# Designing a minibinder against a DUF4232 domain

How does a binder grip a surface with so few large side chains? This site, on a DUF4232 domain-containing protein from Acidobacteriota, is a stretch of strand and loop rich in alanine and glycine, with a methionine in the loop and charged residues on the flanks. A partner has to cover small nonpolar groups while accommodating the polar backbone between them.

Target sequence: MPSNRARAIIGHESDSTTDLAFGSAQPGARKCVREDLRIKEGETDAAMGGVRETPYIFTNISSSACTLEGYPALELLNQKGVVVRRATKQKSDEPKAAIILDPGKTAWFNLNYNSGGAGRMGKPCPTYPRLKIVAPGTTRAFVLRSDVSSCPRTDLQVSSIQSGAPQ

Starting binder, a helical design of 85 residues: DAYELFRAQIRALRKIHAKWDASGGRMTDEEVRREFAKYPELFDDSQVEDVLFKLRQIVRAGGGIRERADRFIRFNRKVFRKAMQ

In silico complex, binder last:
Amino acid sequence: MPSNRARAIIGHESDSTTDLAFGSAQPGARKCVREDLRIKEGETDAAMGGVRETPYIFTNISSSACTLEGYPALELLNQKGVVVRRATKQKSDEPKAAIILDPGKTAWFNLNYNSGGAGRMGKPCPTYPRLKIVAPGTTRAFVLRSDVSSCPRTDLQVSSIQSGAPQ
Amino acid sequence: DAYELFRAQIRALRKIHAKWDASGGRMTDEEVRREFAKYPELFDDSQVEDVLFKLRQIVRAGGGIRERADRFIRFNRKVFRKAMQ
């Protein structure tokens, strides 16, 4: 479907209404690709019981708006660079609409994991030196340094993408 | 009951954080563990390690030390409320 540029191509439709006044429903915005985005790790929240919550923030570093919708993929890598754990989707939340990410604006998701040690010995869980993140609807991963400590057989979940910045 | 234990834990955490904040975040892990030892039966070793993890993160991040300590307390309350549902 043509965008505002397509109105220019048609040329002579006087005052043609754009009908596209609505944000996330605007059909002209393209899907983001990896190269549109930069990622950073935000501050981890921690609670007793080993509960951890880390936001990851995408910035649109391109010159045009693009859309994001759905869940990222996230994988934990060992010292040899092998994927050893994959996050599942946190589906307890309300459905999120597609977001339109204007140049310079941010979107984010949470990683929820548990780093609790075993029993009274307090032994720490394995730490993963790298992780891979694929933005929703894209194909190529970001590879980030990580100090995520996550216990086997405990939750490792990603939220859906949200507009703005984490609080 | 679990609610009363959690309230006691939060009161103790506020006192420990106040002392830690007054030091400018310069207390060693051992000094922090000694503060926890003043509250027998409120914390197990793994819970103390969870607090130390966050305190080290706050120091690493710099700036806003009090605000980040308050955020830690609020997040612990959020997690507790979800667990009690």

All structures and changes in binding described here are computed, and none is confirmed by measurement. Each round edits the parent, meaning the best binder so far.

## Round 1: p.Gln9Val + p.Gln57Thr

Binder Gln9, in helix 1, rests against target Met48, while binder Gln57, in helix 3, only grazes target Glu43 and Thr44. All told, the variant is predicted to bind far more weakly than the parent and is set aside.

Val9 and Thr57 keep those same contacts, but binder Leu13 leaves target Met48, and binder Arg71 loses its hydrogen bond to the target Gln167 backbone. Both new side chains branch close to the backbone, which may unsettle their helices, though neither edit can be singled out.

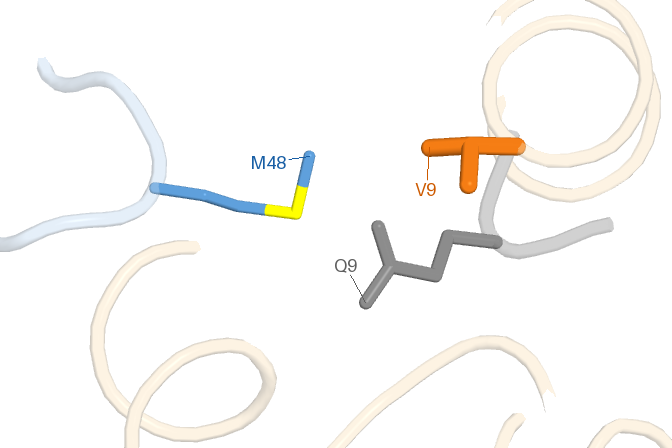
Binder edit p.Gln9Val beside target Met48, with the old side chain gray, the new one orange and the target blue. Here and below, any dashes link polar atoms that lie close in one sampled model; the text follows the consensus of the predictions, so the two can differ.

## Round 2: p.Phe43Ala + p.Arg71Gln

Phe43, in a binder loop, touches target Met48. Binder Arg71, in helix 4, forms a salt bridge with target Asp45 and a hydrogen bond to the target Gln167 backbone. The variant brings a large loss of predicted affinity, so the parent stays.

The binder can no longer be placed reliably on the target. Removing an aromatic ring, a positive charge or both could be responsible.

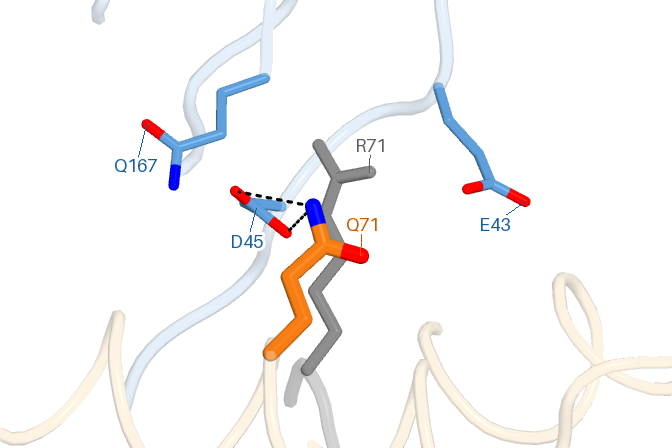
Binder edit p.Arg71Gln with target Glu43, Asp45 and Gln167.

## Round 3: p.Asn76Ala + p.Val79Ala

In binder helix 4, Asn76 hydrogen-bonds to the backbone of target Ala46 and Met48 and touches Ala47 between them. Binder Val79 lies against target Ala47 and Val51. Against this target, the variant is modelled as a far worse binder than the parent and is dropped.

No dependable bound arrangement emerges. Alanine's side chain can neither form hydrogen bonds nor reach as far as valine's, so either loss may matter.

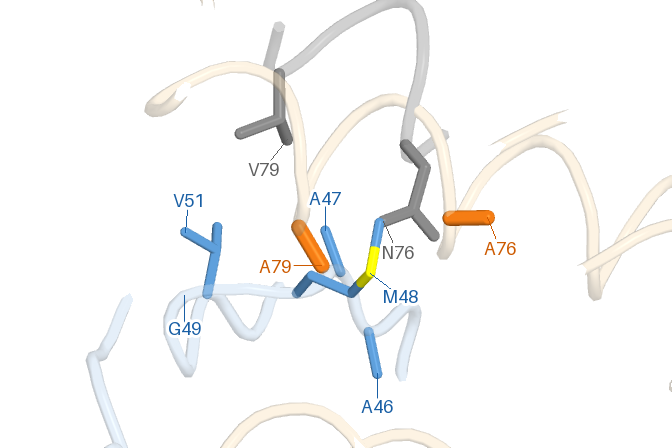
Binder edits p.Asn76Ala + p.Val79Ala, laid onto the parent's pose, with target Ala46, Ala47, Met48, Gly49 and Val51.

## Round 4: p.Asp70Asn

Binder Asp70 sits in helix 4 and has no lasting contact with the target. Think of this edit as a large downgrade to predicted binding, which leaves the parent in place.

Asn70 makes no lasting contact either, yet binder Gln9, Phe53 and Arg60 lose their respective contacts with target Met48, Thr44 and Asp147. Local contacts do not explain this. The aspartate's charge may help stabilize the binder's own arginine-rich helix.

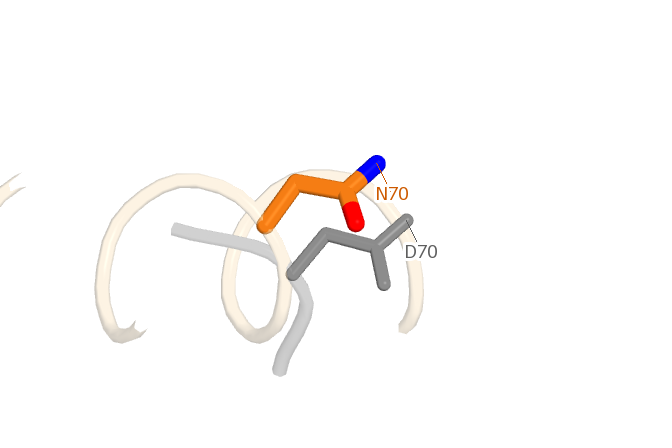
Binder edit p.Asp70Asn, with no target residue close enough to draw.

## Round 5: p.Asp50Asn + p.Lys54Val

Binder Asp50, in helix 3, engages the target by touching Ala47 and Met48, hydrogen-bonding to the Gly49 and Gly50 backbone, and pairing with Arg52. Binder Lys54, a turn along, pairs with target Glu43 and bonds to the target Thr44 backbone. The prediction marks the variant as roughly affinity-preserving, and the parent is retained.

Asn50 touches target Met48 and bonds to its backbone, while Val54 meets target Ala46. Binder Phe6 also reaches target Met48, and binder Arg71 and Lys78 gain salt bridges to target Glu43 and Glu53, respectively. These gains plausibly offset the contacts lost here and elsewhere.

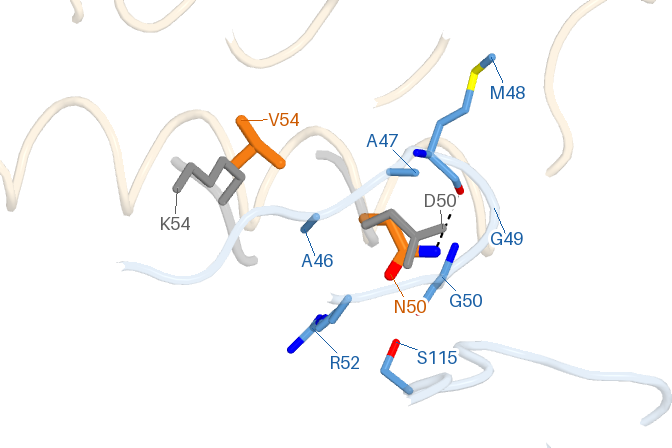
Binder edits p.Asp50Asn + p.Lys54Val with target Ala46 through Gly50, Arg52 and Ser115.

## Round 6: p.Glu4Arg + p.Gly63Ser

Neither Glu4, in binder helix 1, nor Gly63, in a binder loop, consistently touches the target. For predicted binding, the pair is beneficial, and this variant becomes the parent.

Arg4 and Ser63 also stay out of the interface. Binder Arg60 loses its salt bridge to target Asp147, and binder Arg71 its bond to target Gln167, so the contacts do not account for the gain. Altered overall charge or loop flexibility might contribute.

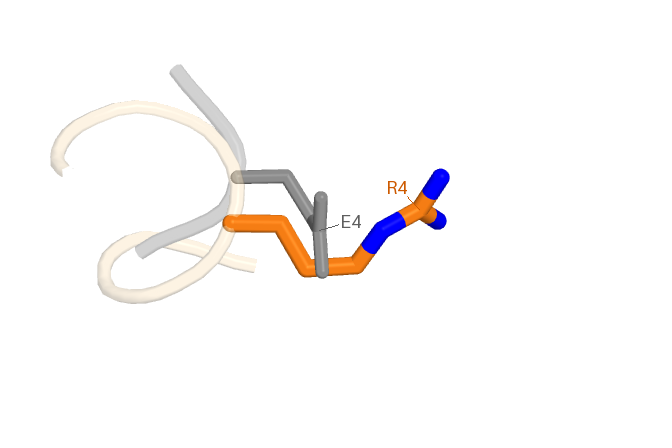
Binder edit p.Glu4Arg, with no target residue near enough to show.

## Round 7: p.Gln47Ile + p.Phe75His

Binder Gln47, in helix 3, touches target Met48. Binder Phe75, in helix 4, spreads across target Asp45, Ala46, Ala47, Val51 and Glu53. All told, the variant is expected to bind much more weakly, and the parent stands.

Its position on the target is uncertain. Histidine's smaller, more polar ring may cover the strands poorly, although the isoleucine could also contribute.

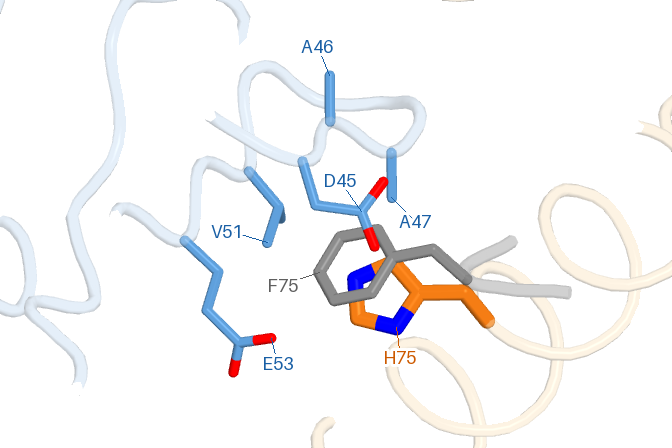
Binder edit p.Phe75His with target Asp45, Ala46, Ala47, Val51 and Glu53.

## Round 8: p.Phe75Asp

Binder Phe75, whose ring lies across the target's strands, now changes alone. The result is a steep loss of predicted affinity, and the edit is discarded.

No trustworthy model of the complex results. Aspartate probably fails in two ways: it removes the cover over target Ala46, Ala47 and Val51, and it brings negative charge near target Asp45 and Glu53.

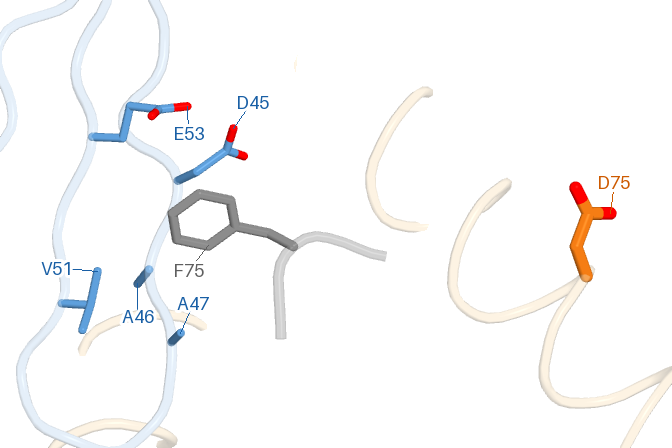
Binder edit p.Phe75Asp, laid onto the parent's pose, with target Asp45, Ala46, Ala47, Val51 and Glu53.

## Round 9: p.Gln47Asp

Binder Gln47, which leans on target Met48 from helix 3, becomes shorter and acidic. Against this target, the variant is modelled as a better binder than the parent and replaces it.

Asp47 still touches target Met48, and no new contact explains the gain. A shorter polar side chain may fit beside the loop while giving up less freedom of movement.

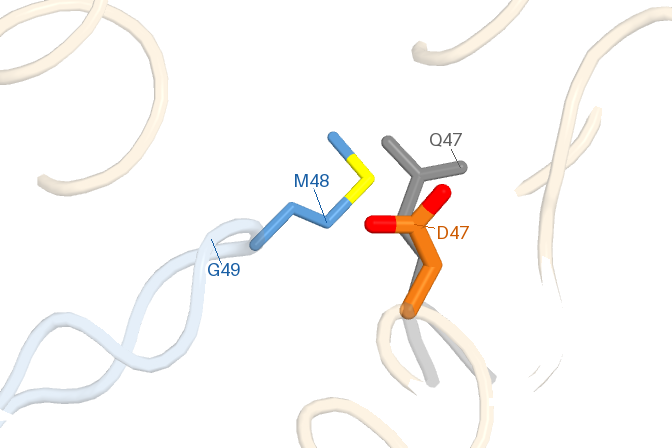
Binder edit p.Gln47Asp with target Met48 and Gly49.

## Round 10: p.Gln57Met

In the current parent, binder Gln57 lies against target Glu43 and hydrogen-bonds to the target Thr44 backbone. Think of the edit as a downgrade to computed binding; it is not kept.

Met57 touches target Thr44, whose backbone now bonds to binder Lys54. Methionine lacks glutamine's amide and may be less suited to this polar edge of the site.

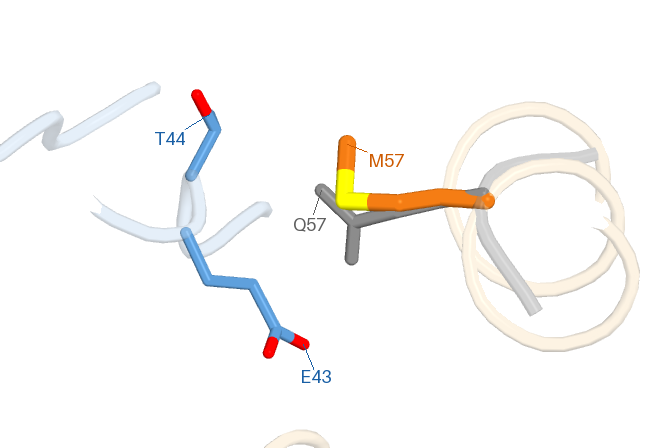
Binder edit p.Gln57Met with target Glu43 and Thr44.

## Round 11: p.Phe6Thr + p.Gln57Lys

Binder Phe6, in helix 1, just brushes target Met48, while binder Gln57 engages target Glu43 and Thr44. The prediction marks this variant as sharply affinity-lowering, so the parent remains.

Although lysine might seem a natural partner for target Glu43, no convincing binding geometry appears. Losing the phenylalanine may disturb the binder's own packing, or lysine may substitute poorly for the amide.

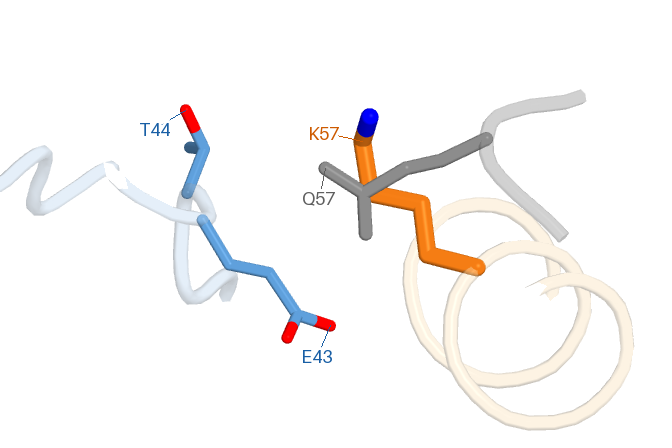
Binder edit p.Gln57Lys with target Glu43 and Thr44.

## Round 12: p.Arg68His + p.Asn76Met

In helix 4, binder Arg68 lies against target Glu43 and forms a salt bridge with it. Binder Asn76 touches target Ala47 and bonds to the target Met48 backbone. For predicted binding, the pair is very harmful and is rejected.

The complex cannot be modelled with confidence. Histidine is mostly uncharged at neutral pH, and methionine's side chain cannot donate a hydrogen bond, so both polar links are probably compromised.

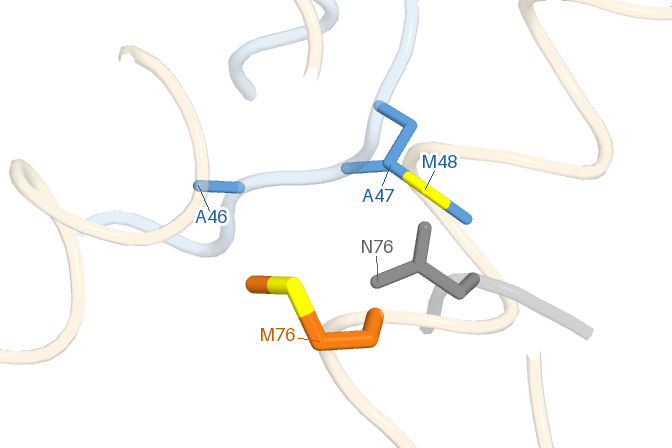
Binder edit p.Asn76Met, laid onto the parent's pose, with target Ala46, Ala47 and Met48.

## Round 13: p.Tyr3Arg + p.His17Leu

Binder Tyr3 and His17 lie in helix 1, neither in sustained contact with the target. All told, the variant is predicted to bind more strongly, and it becomes the parent.

Arg3 and Leu17 remain outside the interface, but other contacts shift. Binder Lys54 bonds to the target Thr44 backbone and touches target Ala46. Binder Gln57 trades its hydrogen bond and its contact with target Glu43 for packing against target Thr44, and binder Leu13 leaves target Met48. The helices may settle differently, though neither edit can be credited alone.

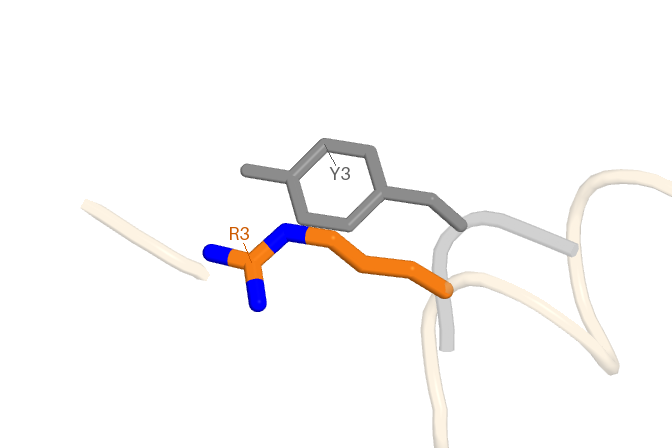
Binder edit p.Tyr3Arg, with no target residue within drawing range.

## Round 14: p.Asp47Asn

Binder Asp47, against target Met48, loses its charge but keeps its approximate shape. Predicted affinity comes out about level, and the parent keeps aspartate.

Asn47 makes the same contact. This suggests that the gain in round 9 owes more to side-chain length than to negative charge.

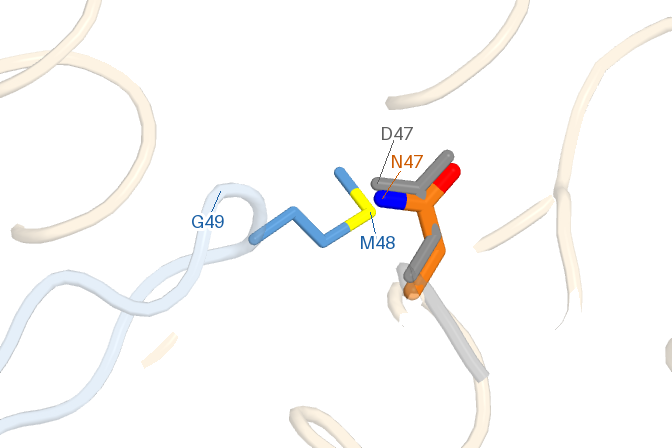
Binder edit p.Asp47Asn with target Met48 and Gly49.

## Round 15: p.Asp50Leu

Binder Asp50 touches target Ala47 and Met48, bonds to the backbone of target Gly49 and Gly50, and pairs with target Arg52. Against this target, the variant is computed to be a far worse binder than the parent and is dropped.

Leu50 keeps the packing but loses the polar links. Binder Ser46 also leaves target Gly117, and binder Phe53 leaves target Thr44 and Ala46, although binder Asn76 gains a bond to that alanine's backbone. Since asparagine is tolerated in round 5, albeit alongside another edit, backbone hydrogen bonding may matter more here than charge.

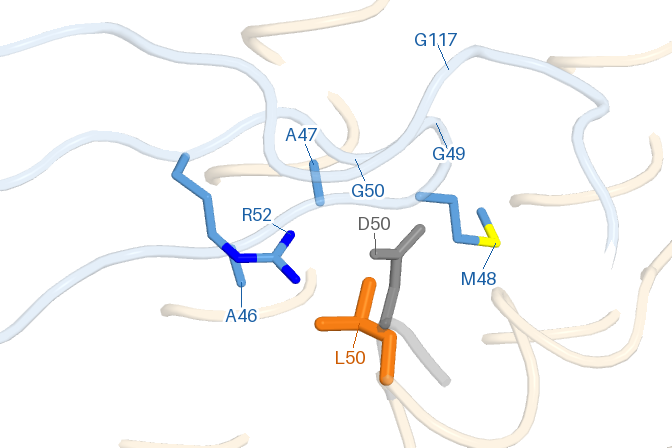
Binder edit p.Asp50Leu with target Ala46 through Gly50, Arg52 and Gly117.

## Round 16: p.Phe75Leu

Binder Phe75, spanning target Asp45, Ala46, Ala47, Val51 and Glu53, gives way to a smaller nonpolar residue. Think of this as a large downgrade to predicted binding; the parent is unchanged.

Leu75 still touches target Asp45 through Ala47 but misses Val51 and Glu53. Binder Gln9 leaves target Met48, and binder Lys54 exchanges its contact with target Ala46 for a salt bridge to target Asp45. Together with the histidine and aspartate variants, this suggests that the position needs both nonpolar character and breadth.

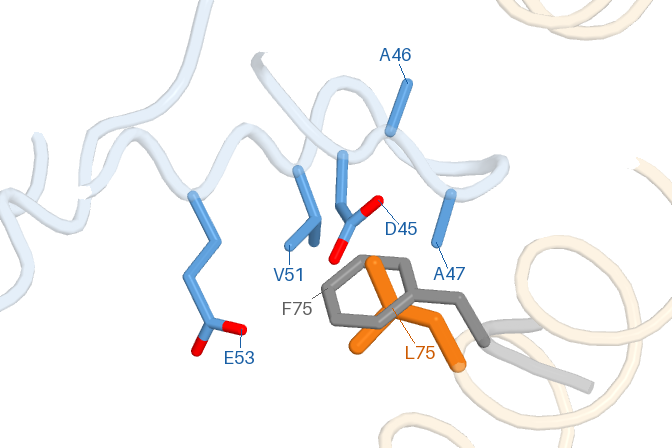
Binder edit p.Phe75Leu with target Asp45, Ala46, Ala47, Val51 and Glu53.

## The final design

The best design is the round 13 variant, carrying p.Tyr3Arg + p.Glu4Arg + p.His17Leu + p.Gln47Asp + p.Gly63Ser. It is predicted to bind far better than the start, with a confidently modelled interface.

Final sequence: DARRLFRAQIRALRKILAKWDASGGRMTDEEVRREFAKYPELFDDSDVEDVLFKLRQIVRAGSGIRERADRFIRFNRKVFRKAMQ

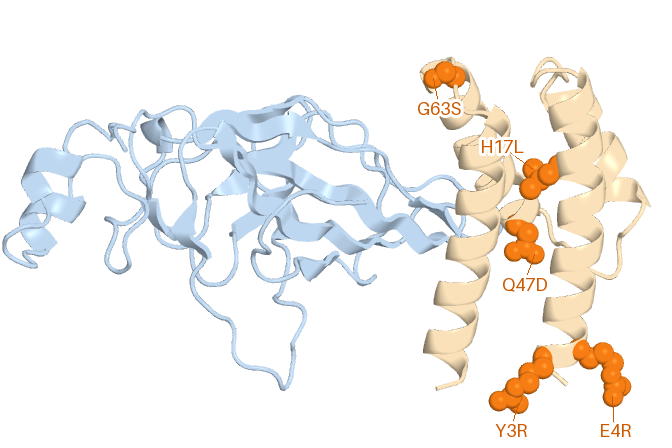
The whole final complex, with the target pale blue, the binder pale orange and side chains that differ from the start as orange spheres.

## What this target wants from a binder

The predictions favor a broad nonpolar ring at binder position 75, lying across the target's strands, with binder Phe53, Phe72 and Val79 covering the alanines there. They also favor short polar side chains that bond to the target's loop backbone, as binder Asp50 and Asn76 do, although position 76 is tested only in paired edits.

Binder Gln9, Phe43 and Asp47 gather around target Met48, and aspartate or asparagine serves about equally at position 47. At the edge, binder Lys54 and Arg68 pair with target Glu43, binder Arg71 pairs with target Asp45, and glutamine is preferred to methionine at binder position 57.

The predictions argue against shrinking or charging binder Phe75, putting leucine in place of binder Asp50, or removing several established contacts at once. They also caution against treating positions outside the interface as freely changeable: most of the retained edits lie there, but so does the costly p.Asp70Asn.